Designing a nanobody against a helix-turn-helix protein

The target is a helix-turn-helix type 11 domain-containing protein from Haloarculaceae: MARRVSVTDDEILEQFEMVDAPVRTAPEMAQELPIGQDGLRRRLKELEGEGRVVSRQVGARSVVWWKASIEASAAPES

The starting binder is a nanobody: QVQLQESGGGLVQAGGSLRLSCAASGSISRINNMGWYRQAPGKEREFVATITRGGTTNYADSVKGRFTISRDNAKNTVYLQMNSLKPEDTAVYYCAVWAVLSDDDEDATVYWGQGTQVTVSS

Computed backbone of the complex, before any changes:
């Protein structure tokens, strides 16, 4: 019997902790998570909007992602 | 649709070894994670091991060091090498695969095999 299951936010965030390279691309993360690449990009944009990950364009067509630091996501400017 | 064919179960004495195989066919280009679960009589199905498309493995604490999951992407087949078997490993073992049907999907569809019996005698 087939069932649909969703990847959790914690499972996505854990990808940044499981390897030597804490900076990841959506295609390489989709090799580790059962989610479509475009679906994953939407989830990453949502997490970025919540301050939990950060992105940077590093080439014409290349975006990298990493986990936001607790200080960067929570610290107000004084 | 994905079809799963399990093999390799049987009766083995404690301390022995078995190797389970599960071959996937059908829409196999969409297979992501593959894994093994087991269910002993009167108990709920429990996680044994998974392996991602990228090769990352994860194991239940009860089998770490004794079981090894691997996959052959050319054959779309997942394996479970079970060493140092114990009577408490007795269960029906189920193959599972996670398929992502389109790049736009935020979830996967899980397909299950029919199960193969593993019996470990003392």
């Amino acid at each position: 019997m087939a069932r649909r299951v969703s990847v959790t936010d914690d499972e996505i965030l854990e990808q940044f902790e499981m390897v030597d390279a804490p900076v990841r691309t959506a295609p390489e993360m989709a090799q580790e998570l059962p989610i479509g690449q475009d679906g994953l990009r939407r989830r990453l944009k949502e997490l970025e909007g919540e301050g939990r990950v950060v992105s940077r364009q590093v080439g014409a067509r290349s975006v990298v992602w990493w986990k936001a630091s607790i200080e960067a996501s929570a610290a107000p400017e004084s | 649709q994905v079809q799963l064919q399990e093999s390799g179960g049987g009766l083995v004495q404690a301390g022995g070894s078995l190797r389970l195989s599960c071959a996937a066919s059908g829409s196999i280009s969409r297979i992501n994670n593959m894994g093994w679960y087991r269910q002993a009589p009167g108990k709920e199905r429990e996680f044994v091991a998974t392996i991602t498309r990228g090769g990352t493995t994860n194991y239940a604490d009860s089998v770490k060091g004794r079981f090894t999951i691997s996959r052959d992407n050319a054959k779309n087949t997942v394996y479970l090498q079970m060493n140092s078997l114990k009577p408490e490993d007795t269960a029906v073992y189920y193959c599972a695969v996670w398929a992502v049907l389109s790049d736009d999907d935020e979830d996967a569809t899980v397909y299950w095999g029919q199960g193969t019996q593993v019996t470990v005698s003392s």

Residues are numbered sequentially along each chain, without an antibody scheme. The site spans the target's N-terminal strand, a helix ending at E32, the L33 to G36 loop and the next helix, which carries R42. The binder's CDR1 and CDR2 meet the first helix and loop, while CDR3 reaches from the second helix to the strand. All structures and binding outcomes here are computed predictions, and none is measured. Each round mutates the incumbent, the best design so far.

Round 1 tries G54S/S102G/T109K. G54 in CDR2 shares a backbone hydrogen bond with target Q31. In CDR3, S102 grazes target G36 and T109 packs on target A2. Against the incumbent, the variant loses heavily on predicted affinity, and no reliable complex emerges. Lysine near target R3 and R4 may be repelled, though any of the mutations could be responsible.

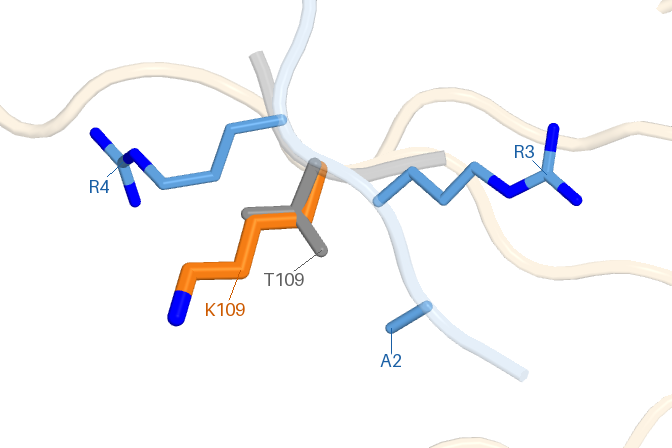
T109K near target A2, R3 and R4, overlaid on the earlier pose, with the old side chain gray, the new one orange and the target blue. In every panel, a dashed line is a polar contact in that particular model; the description keeps to bonds found in a majority of the models.

Round 2 tries R53H/T56R/L101S. In CDR2, R53 packs on target Q31 and T56 hydrogen-bonds to target E32, while L101 in CDR3 has no steady partner. With these mutations, the binder likely ranks below the incumbent. H53 keeps a backbone bond to Q31 but loses the packing. R56 forms a salt bridge with E32, yet approaches target R24, whose like charge may offset the gain.

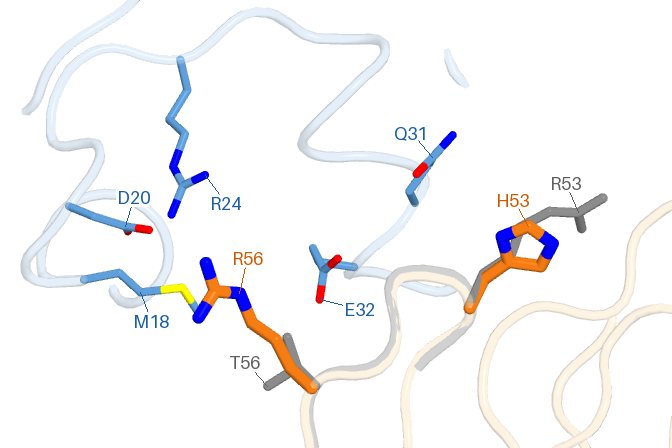
T56R and R53H with target M18, R24, Q31 and E32.

Round 3 tries N32Y/N33V/A108M. In CDR1, N32 hydrogen-bonds to the backbone of target A30 and L33, and N33 brushes target E32 and P34. A108 in CDR3 pairs with target V5 backbone to backbone and packs on P34. Carrying these mutations, the binder is expected to attach far less firmly. Its placement becomes uncertain, perhaps because tyrosine and methionine crowd P34.

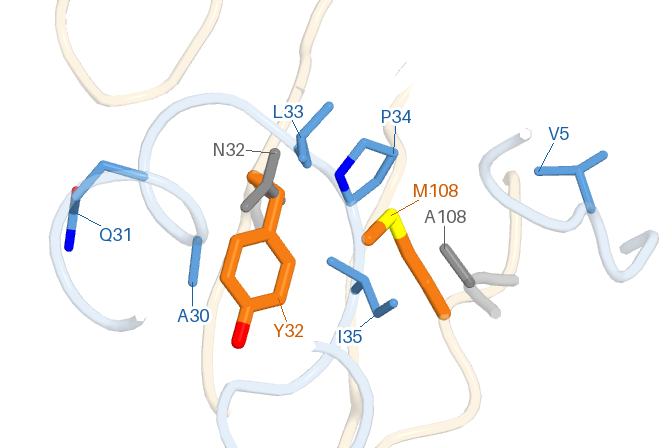
A108M and N32Y overlaid on the earlier pose, near target V5, A30, L33 and P34.

Round 4 tries N32L/G54D/G55L, replacing the backbone-binding asparagine and the glycines beside target Q31 and E32. Bearing these substitutions, the binder is predicted to bind much less strongly, with no dependable pose. Leucine lacks asparagine's hydrogen-bonding amide, and aspartate may be unwelcome beside the acidic E32.

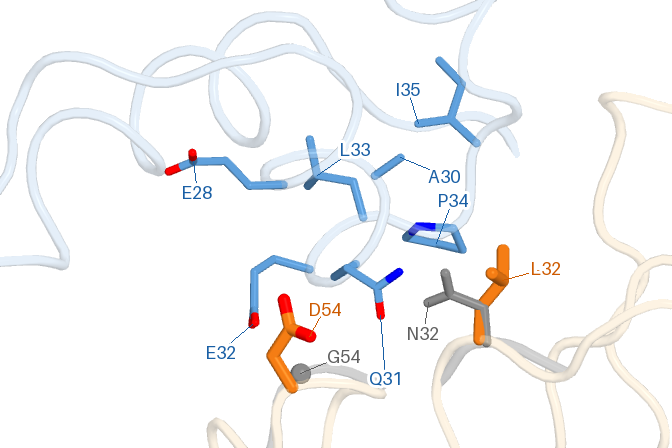
N32L and G54D overlaid on the earlier pose, near target A30, Q31, E32 and L33.

Round 5 tries N33I/E106D/V110I. N33 contacts the target only lightly. In CDR3, E106 forms a salt bridge with target R42 and packs on target G39, R42 and R43, while V110 pairs with the backbone of target R3 and packs on target V5. According to the model, the combination decreases binding. I110 keeps valine's contacts, I33 takes over packing on target P34 from N32, and D106 keeps only the salt bridge. No single cause stands out.

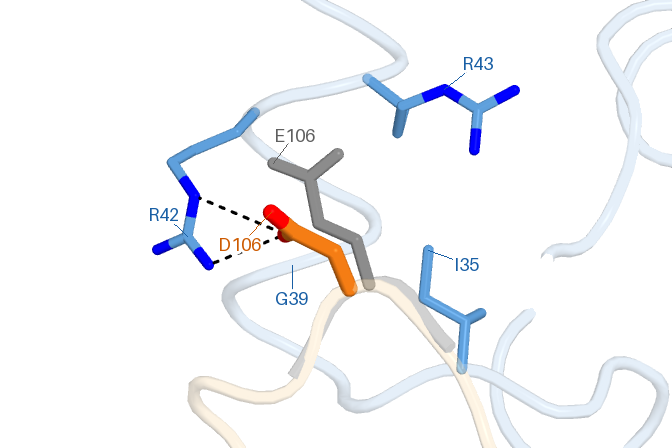
E106D with target G39, R42 and R43.

Round 6 tries N32T/S102L, at the asparagine that bonds to the target backbone and the serine beside target G36. Against the incumbent, the variant loses badly on predicted affinity and finds no convincing pose. Threonine may be too short to replace the amide, or leucine too bulky for its spot.

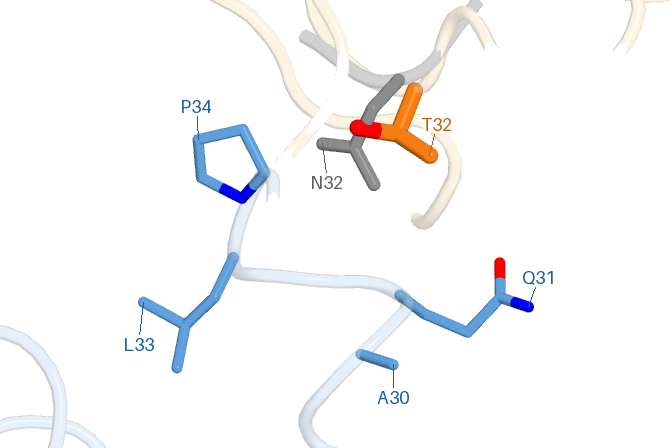
N32T overlaid on the earlier pose, near target A30, L33 and P34.

Round 7 tries N33A/G54L/A108G. N33 and A108 both lie by target P34, and G54 bonds to target Q31. With these mutations, the binder likely ranks far below the incumbent, and the model cannot place it reliably. G108 has no methyl group to offer P34, and the CDR2 turn may need glycine's flexibility at 54.

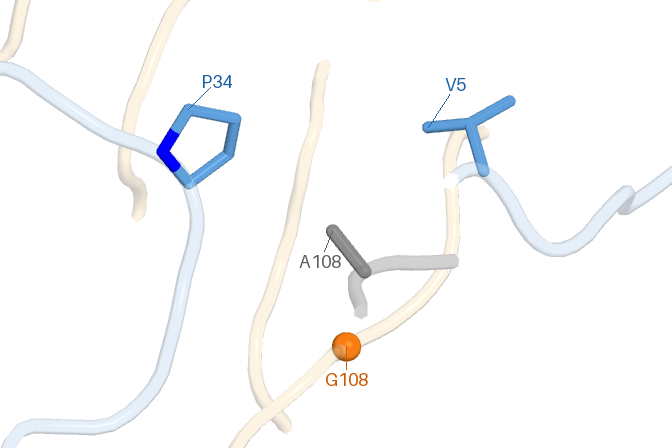
A108G overlaid on the earlier pose, near target V5 and P34.

Round 8 tries N32Q/T52Y. N32 holds the target backbone, and T52 in CDR2 hydrogen-bonds to and packs on target E32. Carrying this pair, the binder is expected to attach much less firmly, again without a trustworthy pose. Glutamine retains the amide, so its extra length may matter, or tyrosine may simply not fit.

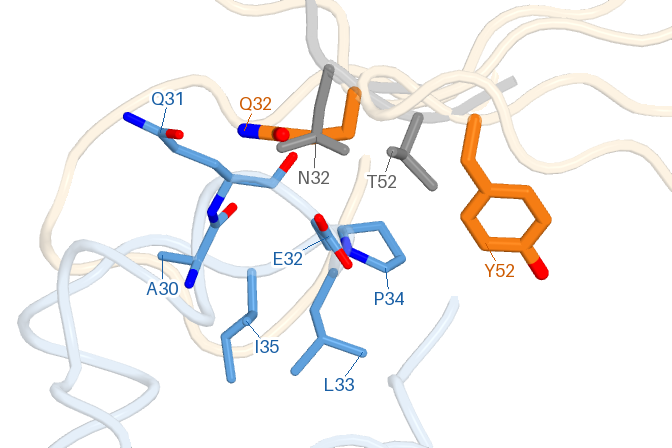
N32Q and T52Y with target A30, E32, L33 and P34.

Round 9 tries V100I/D104N/D105E in CDR3. V100 packs on target P34 and I35, D104 forms a salt bridge with target R42, and D105 bonds through its backbone to target G36. Bearing these substitutions, the binder is predicted to bind less strongly. I100 packs as before and E105 gains a salt bridge with target R4. Neutral N104 keeps only a backbone bond to R42, and the lost charge pair plausibly outweighs the new one.

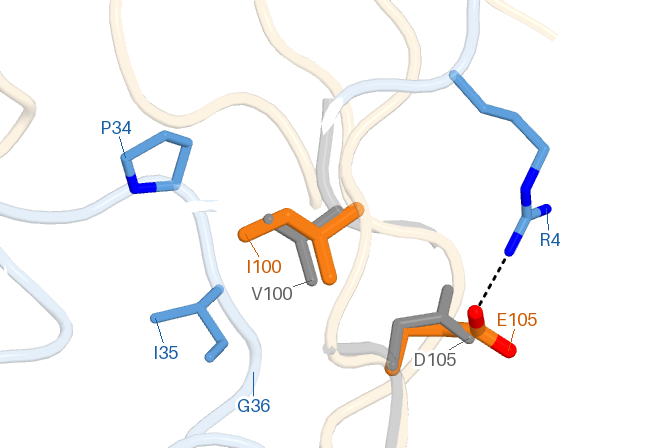
V100I and D105E with target R4, P34, I35 and G36.

Round 10 tries W98V/E106D in CDR3, where W98 packs on target P34 and E106 pairs with target R42. According to the model, binding is about unchanged, so the incumbent stays. V98 packs on target V5 instead, and D106 keeps the salt bridge. Binder T52 loses its bond to target E32, and binder R30 replaces N32 in bonding to the backbone of target A30 and L33, an exchange that may preserve the grip.

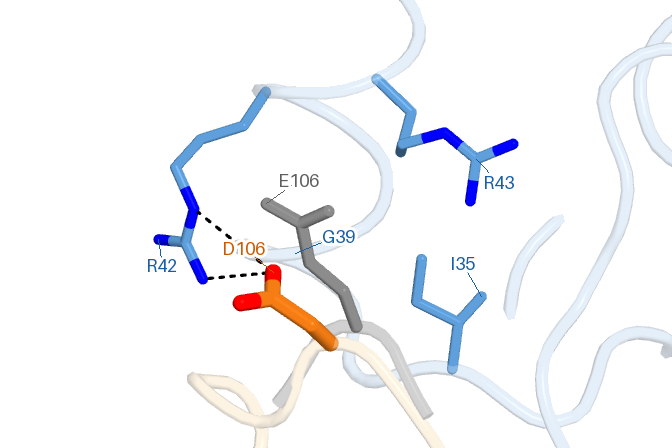
E106D with target I35, G39, R42 and R43.

Round 11 tries L101R/D107Q in CDR3. L101 has no steady contact, and D107 forms a salt bridge with target R4. Against the incumbent, the variant wins on predicted affinity and replaces it. Q107 gives up the salt bridge but packs along target R4, V5 and S6, with hydrogen bonds to R4 and S6. Binder T109 also gains a bond to R4. This fuller fit along the strand probably helps, despite R101 sitting near R4's like charge.

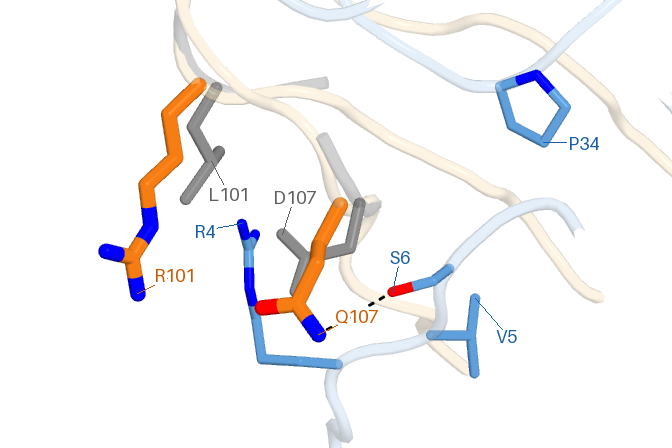
D107Q and L101R with target R4, V5, S6 and P34.

Round 12 tries T52G/E106D/V110N. T52 bonds to target E32, E106 pairs with target R42, and V110 lies along target R3 and V5. With these mutations, the binder likely ranks above the incumbent, and all are carried forward. D106 keeps the salt bridge and N110 keeps valine's contacts. G52 loses the bond to E32, but binder N32 and N33 gain bonds to the backbone of target I35 and E32, respectively. Removing threonine may let CDR1 settle closer.

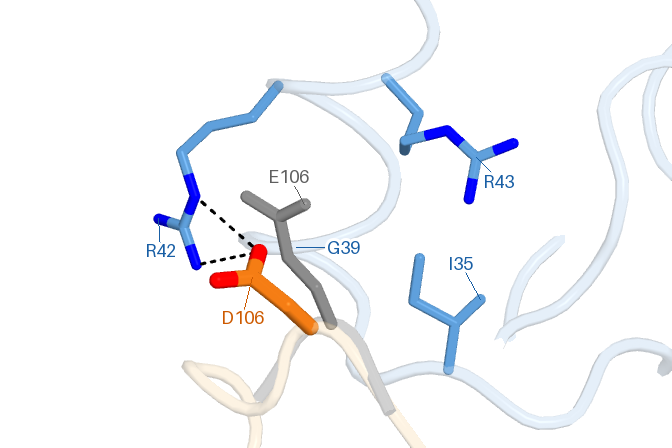
E106D beside target G39, R42 and R43.

Round 13 tries S29Y/N33I/G55R. S29 in CDR1 has no steady partner, N33 now bonds to the backbone of target E32 and packs on target L33, and G55 grazes E32. Carrying these mutations, the binder is expected to attach more firmly, and it becomes the incumbent. I33 packs on E32 and L33, while Y29 and R55 add no firm contact. The contacts do not clearly explain the gain. N33I also appeared in round 5, so its setting or companions matter.

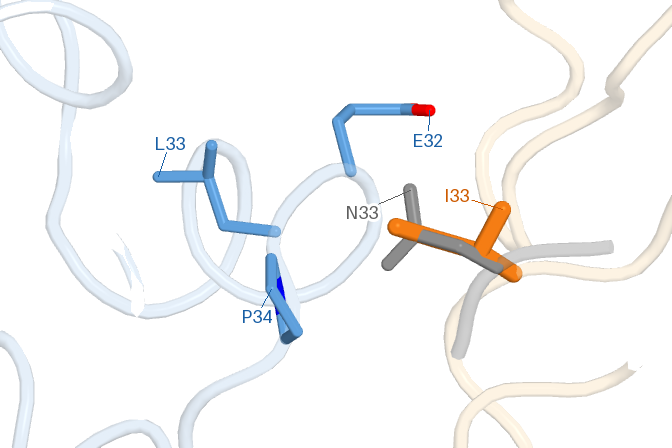
N33I with target E32, L33 and P34.

Round 14 tries G52E/T56K/D104E. G52 lies lightly against target Q31 and E32, T56 bonds to E32, and D104 pairs with target R42 near target D38. Bearing these substitutions, the binder is predicted to bind far less strongly, and no credible pose remains. Every side chain grows, and E52 could bring both crowding and like charge to target E32.

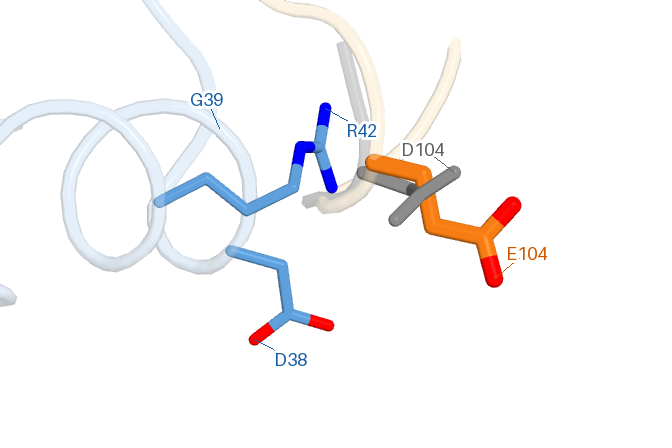
D104E with target D38, G39 and R42.

Round 15 tries D105L/Q107I/Y111I in CDR3. D105 now forms a salt bridge with target R4, Q107 bonds to target S6, and Y111 packs on target A2. According to the model, binding decreases sharply. I111 still touches A2, but L105 loses the salt bridge and I107 packs only on R4. Hydrophobic side chains seem poor substitutes for these polar contacts.

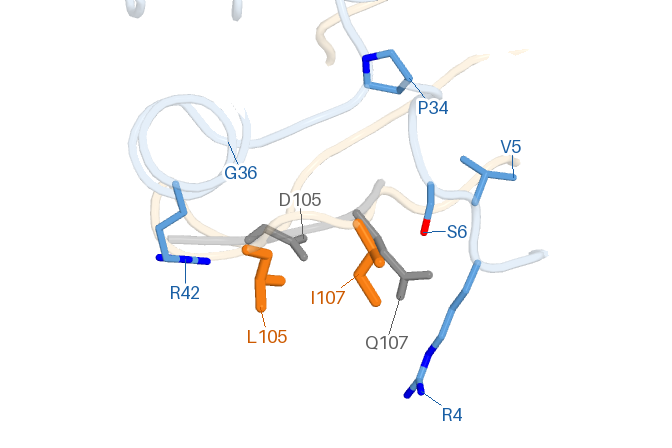
Q107I and D105L with target R4, V5, S6 and G36.

Round 16 tries D106E/T109Y. D106 pairs with target R42, and T109 packs on target A2 and R4 and hydrogen-bonds to R4. Against the incumbent, the variant loses on predicted affinity. E106 keeps the salt bridge and regains packing on target G39 and R42. Y109 still packs but loses the hydrogen bond, which is a plausible cost.

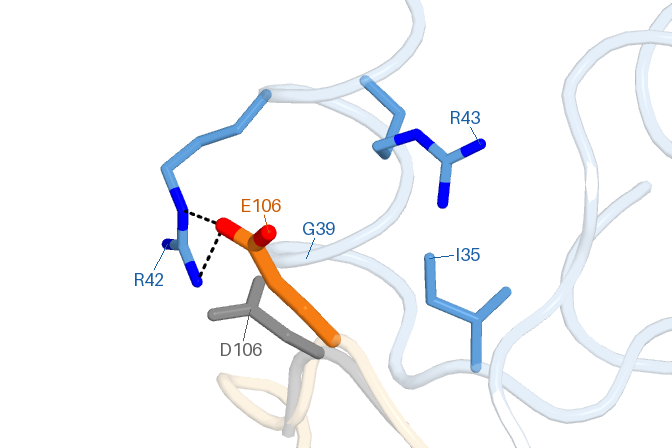
D106E with target G39, R42 and R43.

Round 17 tries T56R/R101Y/Y111F. T56 bonds to target E32, R101 now packs on target R4, and Y111 rests on target A2. With these mutations, the binder likely ranks below the incumbent. R56 reaches target Q15 and M18 but no longer bonds to E32, F111 stays on A2, and Y101 has no steady partner. Binder D105 and T109 lose their polar contacts with R4, suggesting that R101 helps organize this region.

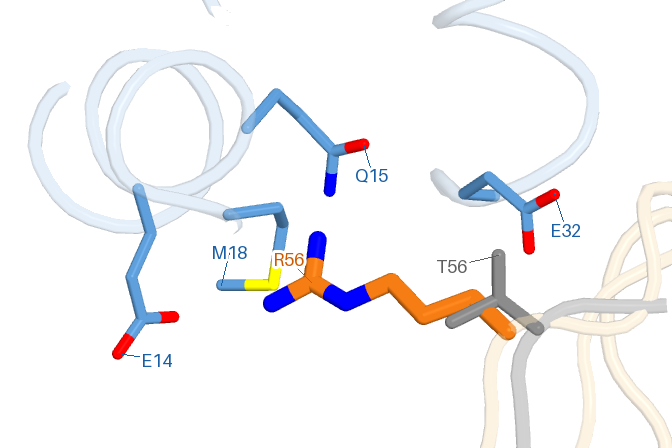
T56R with target Q15, M18 and E32.

Round 18 tries S102T/Q107L. S102 grazes target G36, and Q107 lies along target R4 to S6. Carrying this pair, the binder is expected to attach less firmly. T102 changes little, and L107 keeps the packing but loses the hydrogen bond to S6. As in round 15, this points to the value of glutamine's amide.

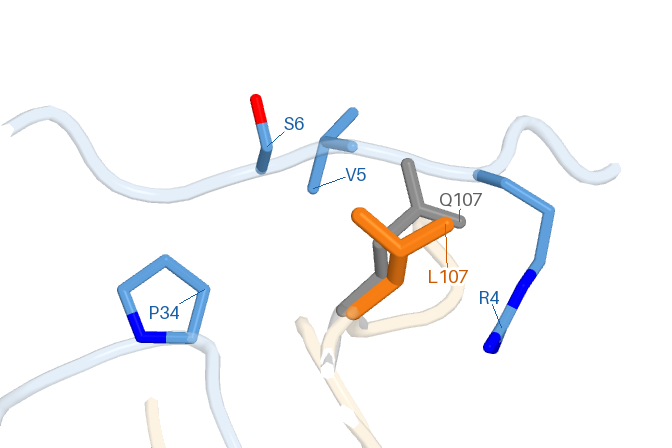
Q107L with target R4, V5 and S6.

The best design comes from round 13 and carries S29Y/N33I/T52G/G55R/L101R/E106D/D107Q/V110N. It has a confidently modelled interface and is predicted to bind far better than the start: QVQLQESGGGLVQAGGSLRLSCAASGSIYRINIMGWYRQAPGKEREFVATIGRGRTTNYADSVKGRFTISRDNAKNTVYLQMNSLKPEDTAVYYCAVWAVRSDDDDQATNYWGQGTQVTVSS

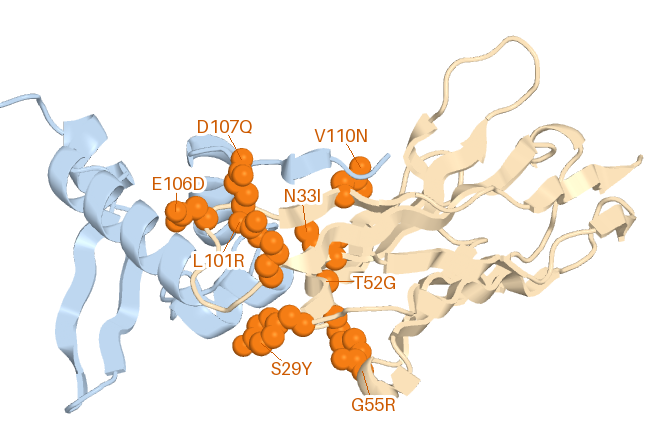
The final complex, with the target pale blue, the binder pale orange and side chains that differ from the start as orange spheres.

What does this target want? Because mutations always came in groups, each preference is an inference. Along the target's strand, the predictions favor backbone pairing from binder positions 108 and 110, a small alanine at 108, and hydrogen-bonding side chains in Q107 and T109. They favor acids facing the target's arginines, with binder D104 and either aspartate or glutamate at 106 toward R42, and D105 toward R4. Around target A30 to G36, they favor binder N32 bonding to the backbone, with nonpolar packing from I33, W98 and V100. Near target Q31 and E32, they favor small binder residues: glycine at 52 and 54, and threonine at 56.

The predictions argue against replacing binder N32 or G54, putting bulk at 52 or long basic side chains at 56, and exchanging CDR3's polar contacts for hydrophobic ones. A new salt bridge does not guarantee better predicted binding, so weigh it against what the mutation gives up.